User: The target is an ACT domain-containing protein from an Acidobacteriota bacterium. Where does this 66-residue minibinder sit on it?

Target: MAIMKQITVFLENVPGRLATLCNTLEERGVNLQAMTTSETSEYGVVRMIVDDVDAATEALKQVELPFSIVDVLGVEFPDKPGALGKVTLQLANAGVNVDYAYITVASDSGNALGVFKVADPPKAEAILLSASSEDQ

Starting binder: MTKEEIIDEIAEIASMEPGETVDQEYLKKLMRKLSDEDLKELLEIAEEYIQTEAIYKPLHEFMKRN

Here is the predicted structure of the unmutated complex.
């Protein structure tokens, strides 16, 4: 479990823009570890976790794409029924609202990796760590 | 307000959202490409919403037309 840096990128909602972004990152040796998109009629928001944030942001500057860096909570959990529900229930019981989330596979362990946008990532992490130490 | 004063104010507002990090010099570089009229409109948007995302969408659109 860790506080991670998400890159939020704003793209035109036209065919090929996401593919171009991915190719730009690939050409600079950046690995996309997780990604989600949301779209309106005119633009898309791409949220991504990468292995090398500095290299990714340099690539984005070179193609003049606007971006920000967002603190998010990363949670690994078993890829089994009920595991995600337990995490979300612990957050709900502590009054922590989740603005959005996305799930991928943690490449080293094969567990699920949940990425959670919350108002106070350090507080949410502390809550989950406390609950984890009591669980068996 | 001068053009640079408007740009400085927008960049400061964009950096106010907790948990978000903005490269202010990069943002200012992008904003320097805009017309004075677009910068004034962007400042009004920034002051109303005080959200990093609310600034970047219109910034991207204004860049395309300049």

Advisor: It covers several strands and neighbouring loops. A binder loop pairs with the backbone of target Ile69 and Asp71, helix 2 meets target Lys61 and Glu64 to Phe67, and helix 4 lies over target Phe10, Tyr43 and Pro66. All structures and outcomes here are computed, not measured.

Each trial modifies the reference, meaning the best design so far, and only improvements carry forward.

User: Is this binder improved by Glu20Tyr with Lys57Ala?

Advisor: It appears so, with a large predicted gain, and this becomes the reference. Binder Tyr20 gives up a hydrogen bond to target Ser68 but still rests on Val70. Binder Ala57 keeps target Tyr43 and adds Phe10, which binder Glu53 releases. A small nonpolar residue may suit that aromatic patch, though either change could be responsible.

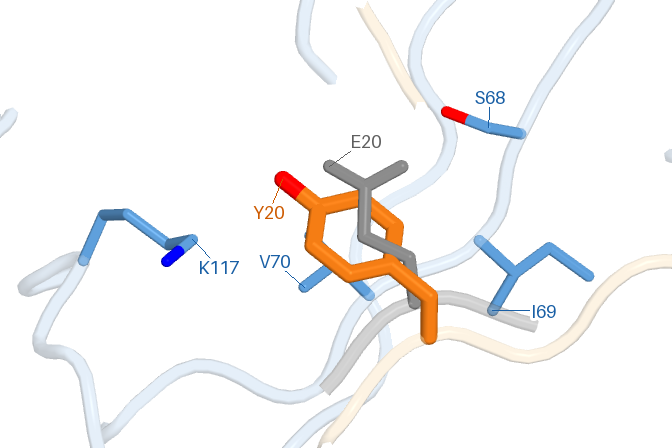
Glu20Tyr beside target Ser68 and Val70, with the old side chain gray, the new one orange and target residues blue. In every panel, a dashed line is a polar contact in that particular model; the text goes by what most predictions agree on, which may be fewer bonds.

User: Characterise the effect of Gly19Asp, Tyr20His and Ala57His on binding.

Advisor: Unfavourable: predicted binding suffers. Binder Asp19 reaches target Asp120 and Pro121 but brings negative charge near Asp71, probably a cost. Binder His20 retains target Val70, while binder His57 and His60 lose target Phe10 and Leu11, respectively.

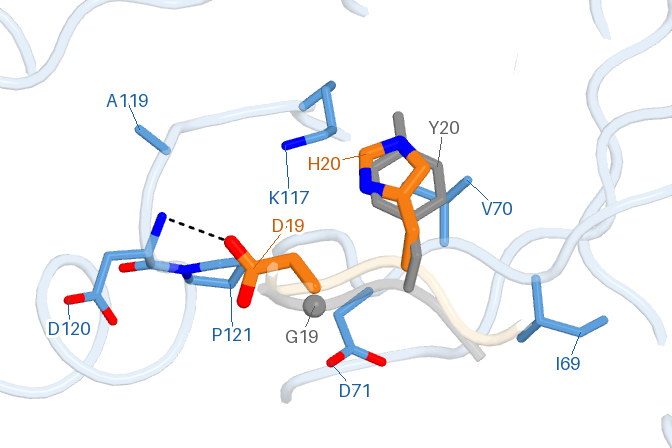
Gly19Asp and Tyr20His near target Val70, Asp71 and Pro121.

User: Is Tyr26Leu with His60Ser an improvement or a regression?

Advisor: A large predicted regression. In the reference, binder Tyr26 lies against target Lys61, Leu65 and Phe67 and hydrogen-bonds to the Leu65 backbone, while binder His60 covers target Phe10, Leu11 and Glu12. Smaller residues may leave both patches bare, but the variant cannot be placed reliably.

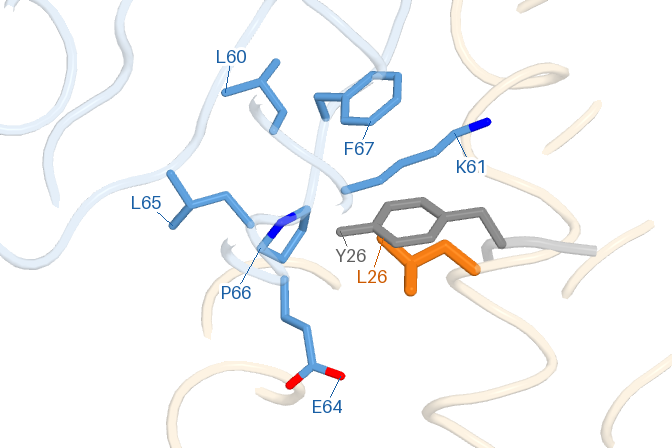
Tyr26Leu laid onto the reference pose, near target Lys61, Leu65 and Phe67.

User: Assess whether Glu53Lys, Tyr56Ile and Met63Asp damage binding.

Advisor: They do; predicted binding falls sharply, with no dependable pose. Binder Glu53 hydrogen-bonds to target Thr8 and forms a salt bridge with Arg47, which lysine would plausibly repel. Replacing binder Tyr56, which lies on target Phe10 and Pro66 to Ser68, or adding an acid near target Glu64 could also contribute.

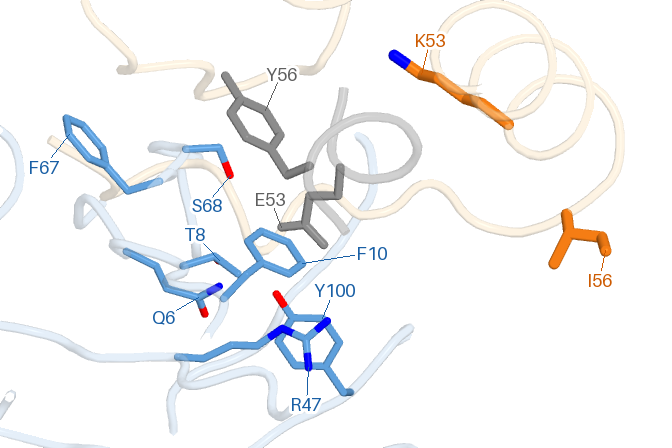
Glu53Lys and Tyr56Ile laid onto the reference pose, near target Thr8, Phe10 and Arg47.

User: Would Tyr26Trp, Ala57Val and Lys64Met be considered affinity-maturing?

Advisor: No, they severely erode predicted affinity. Larger residues might crowd the sites of binder Tyr26 and Ala57, and methionine removes a positive charge beside target Glu12. With the placement uncertain, the cause stays open.

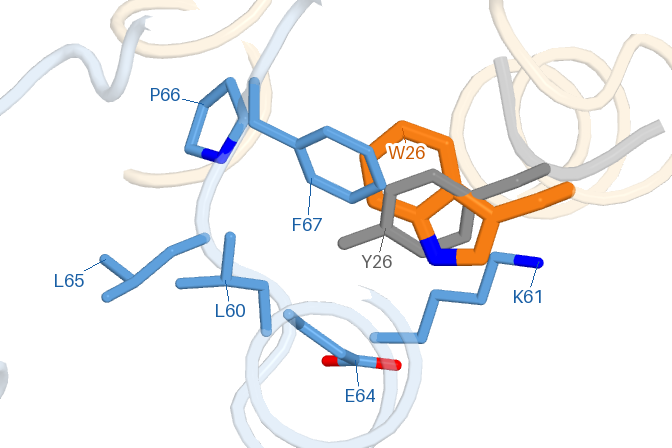
Tyr26Trp with target Lys61, Leu65 and Phe67.

User: Is the binder improved by Gly19Thr, Tyr20Phe and Glu53Tyr?

Advisor: It appears not; predicted binding is far worse, and no convincing complex emerges. Tyrosine cannot reproduce the salt bridge to target Arg47, and the loop changes might disturb contacts with target Val70 and Asp71.

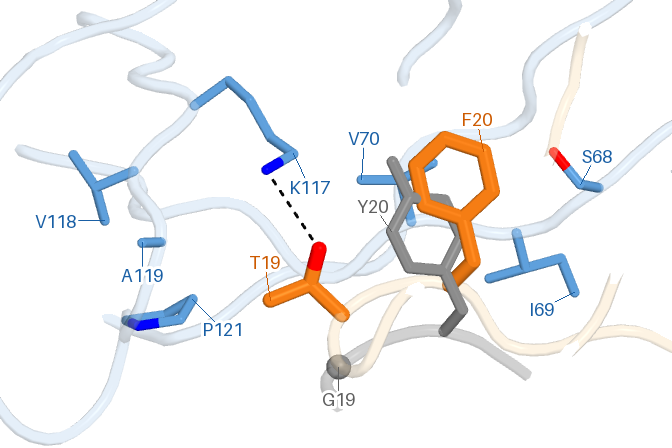
Gly19Thr and Tyr20Phe with target Val70, Ala119 and Pro121.

User: Characterise the effect of Glu53Gln alone.

Advisor: Unfavourable: modelled binding suffers. Binder Gln53 loses the salt bridge to target Arg47 and the hydrogen bond to Thr8, merely grazing the surface, and binder Tyr26 loses packing against target Leu65. Glutamine is about the size of glutamate, so the charge probably matters.

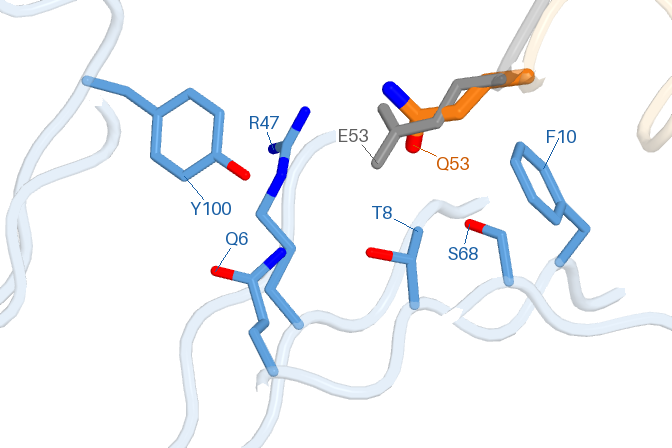
Glu53Gln near target Thr8, Arg47 and Ser68.

User: Is the Tyr20Phe, Tyr26Pro and Glu53Arg variant an improvement or a regression?

Advisor: A steep predicted regression, with no trustworthy pose. Proline removes the binder's Tyr26 ring and may distort helix 2, while arginine would face the like charge of target Arg47. The share due to Tyr20Phe is unknown.

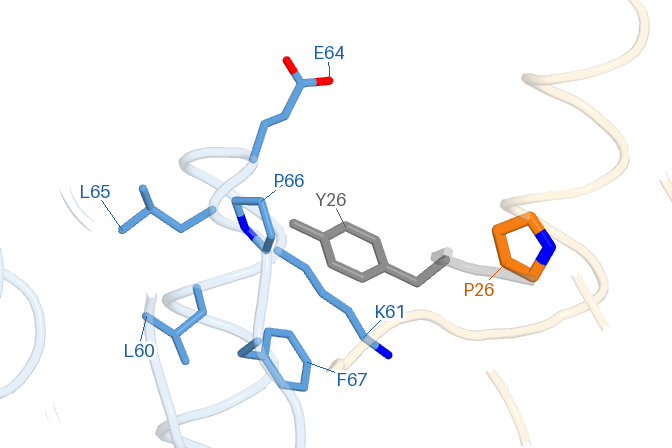
Tyr26Pro laid onto the reference pose, near target Lys61, Leu65 and Phe67.

User: Assess whether Gly19Asn, His60Phe and Glu61Leu damage binding.

Advisor: They don't; predicted binding improves, and all three enter the reference. Binder Asn19 keeps the backbone bond to target Asp71, adding a hydrogen bond to the Ala119 backbone and contact with Pro121. Binder Phe60 extends histidine's contacts to target Tyr43 and Pro66. Binder Leu61 settles against target Glu42 and Tyr43, probably relieving repulsion between two glutamates. The credit cannot be divided.

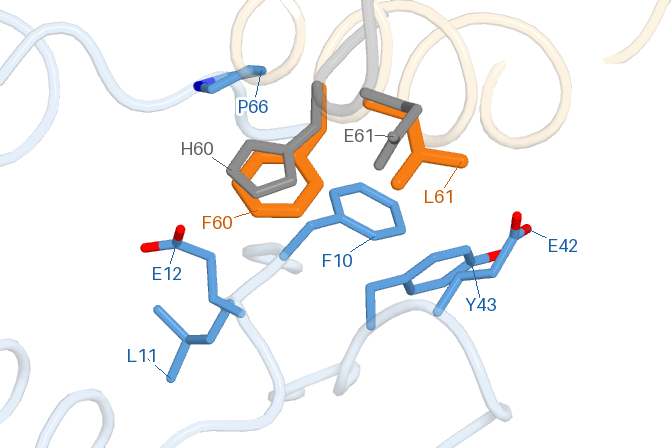
His60Phe and Glu61Leu near target Phe10, Glu42, Tyr43 and Pro66.

User: Would Tyr26Trp, Lys29Ile and Phe60Ala mature affinity?

Advisor: No, they erode predicted affinity. Binder Trp26 lacks tyrosine's hydrogen bond to target Leu65, and binder Ile29 loses a glancing contact with target Glu64. Binder Ala60 keeps only target Phe10, likely leaving a gap where the ring sits in the reference.

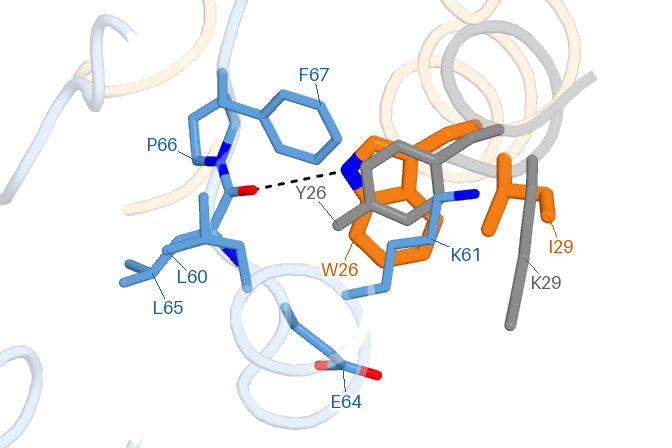
Tyr26Trp and Lys29Ile near target Lys61, Glu64 and Leu65.

User: Is the binder improved by Tyr56Val?

Advisor: It appears so; predicted binding improves, and valine joins the reference. It keeps target Phe10, Pro66 and Phe67 but releases Ser68. Binder Asn19, Tyr20 and Glu53 gain packing against target Asp71, Ser68 and Thr8, respectively, suggesting that the smaller residue lets the binder sit closer.

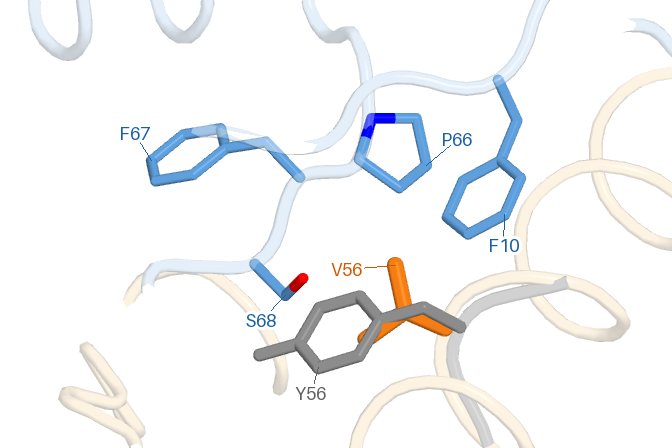
Tyr56Val near target Phe10, Pro66, Phe67 and Ser68.

User: Characterise the effect of Asn19Gly, Phe60His and Lys64Arg.

Advisor: Strongly unfavourable for predicted binding. Binder Gly19 loses target Ala119 and Pro121, and binder His60 keeps most of phenylalanine's contacts but is more polar against a largely nonpolar patch. These costs apparently outweigh a new salt bridge from binder Arg64 to target Glu12.

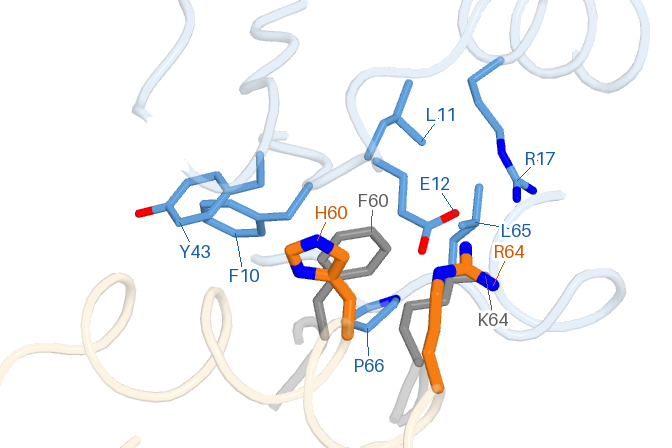
Phe60His and Lys64Arg near target Phe10, Glu12 and Tyr43.

User: Is the Lys33Glu, Glu53Leu and Leu61Ala variant an improvement or a regression?

Advisor: A major predicted regression, and the binder shifts. Its Glu33 faces target Glu64 with a like charge in place of a salt bridge, while binder Leu53 and Ala61 make no lasting contact. New interactions, including a bridge from binder Lys29 to target Glu64, seem insufficient to compensate.

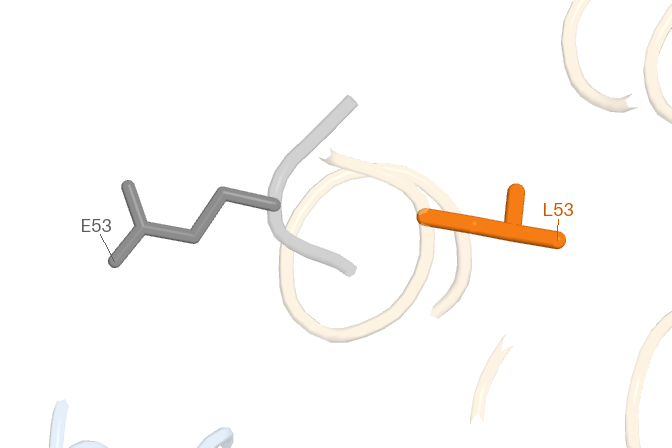
Glu53Leu with the old binder laid onto the new pose and no target residue close enough to draw.

User: Assess whether Tyr26Glu damages binding.

Advisor: It does; predicted binding suffers greatly, and the binder has no reliable placement. This lone change suggests that tyrosine's ring and hydrogen bond anchor helix 2 in a way an acid cannot, even beside target Lys61.

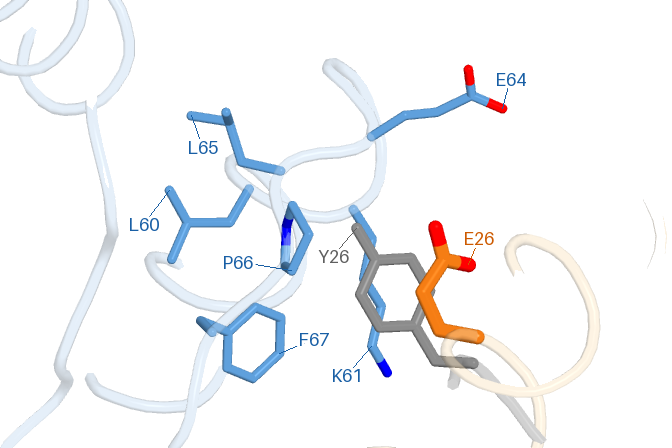
Tyr26Glu laid onto the reference pose, near target Lys61, Leu65 and Phe67.

User: Would Tyr20Glu with Asp23Leu be considered affinity-maturing?

Advisor: No, predicted affinity drops steeply. The pair removes a ring lying on target Ser68 and Val70 and a salt bridge to target Lys61. Either loss could matter, and the new pose is too uncertain to interpret.

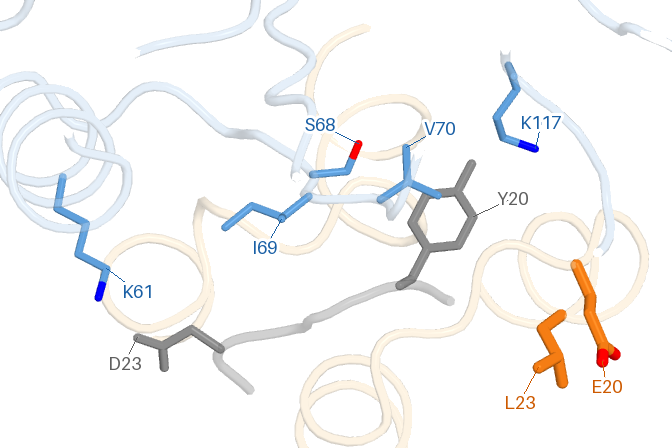
Tyr20Glu and Asp23Leu laid onto the reference pose, near target Lys61, Ser68 and Val70.

User: Is the binder improved by Gln51Asp, Ala54Ile and Pro58Tyr?

Advisor: It appears so; predicted binding improves, making this the reference. Binder Tyr58 hydrogen-bonds to target Glu42, where proline has no steady contact, and binder Phe60 trades target Tyr43 for Leu65. Binder positions 51 and 54 lack consistent target contact before and after, so contacts do not explain any part they play.

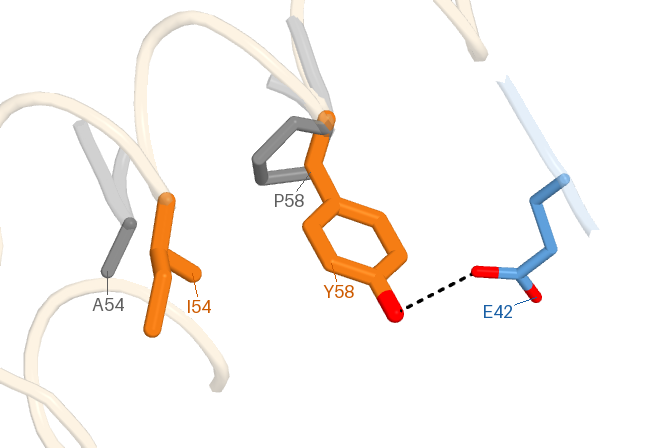
Pro58Tyr and Ala54Ile with target Glu42.

User: Characterise the effect of Asn19Lys, Asp23Glu and Leu61Phe.

Advisor: Unfavourable: predicted binding suffers. Binder Lys19 loses target Ala119 and Pro121 and approaches Lys117. Binder Glu23 keeps the bridge to target Lys61 but nears Glu58, and binder Phe61 leaves target Glu42 and Tyr43. Both like-charge repulsion and lost packing are plausible causes.

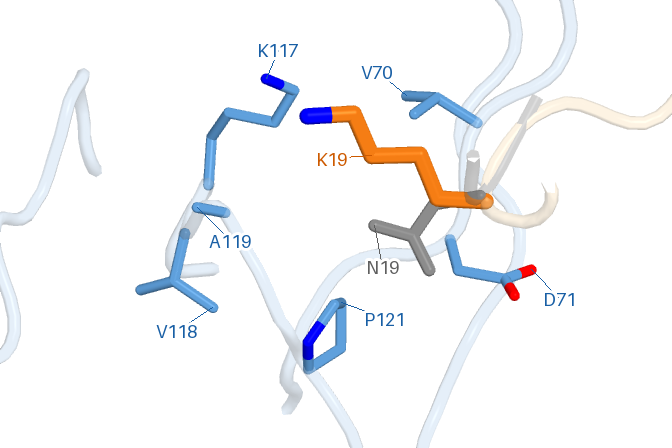
Asn19Lys near target Val70, Asp71 and Lys117.

User: Which design is best overall?

Advisor: The one combining Gly19Asn, Glu20Tyr, Gln51Asp, Ala54Ile, Tyr56Val, Lys57Ala, Pro58Tyr, His60Phe and Glu61Leu, which is predicted to bind far better than the start.

Final binder: MTKEEIIDEIAEIASMEPNYTVDQEYLKKLMRKLSDEDLKELLEIAEEYIDTEIIVAYLFLFMKRN

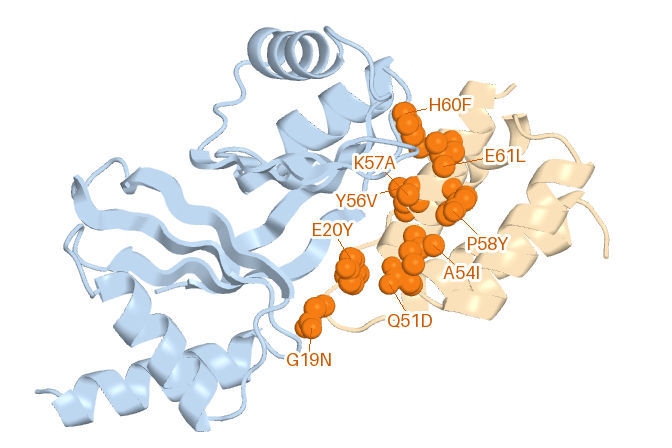
The final complex, with the target pale blue, the binder pale orange and side chains that differ from the start as orange spheres.

User: What does this target want from a binder?

Advisor: On the evidence of single changes, the predictions favour binder Tyr26 against target Leu65 and Phe67, negatively charged binder Glu53 opposite target Arg47, and compact binder Val56 on target Phe10 and Pro66.

Less certainly, combined changes favour a nonpolar helix 4 face of small Ala57, aromatic Phe60 and aliphatic Leu61, with Tyr58 as a hydrogen-bond donor to target Glu42. The binder loop fares best with neutral, polar Asn19, aromatic Tyr20 and its backbone pairing intact, while binder Asp23 and Lys33 complement target Lys61 and Glu64.

The predictions argue against replacing binder Tyr26 or Glu53, making binder position 60 small or polar, and putting like charges beside target Glu42, Arg47, Glu64, Asp71 or Lys117.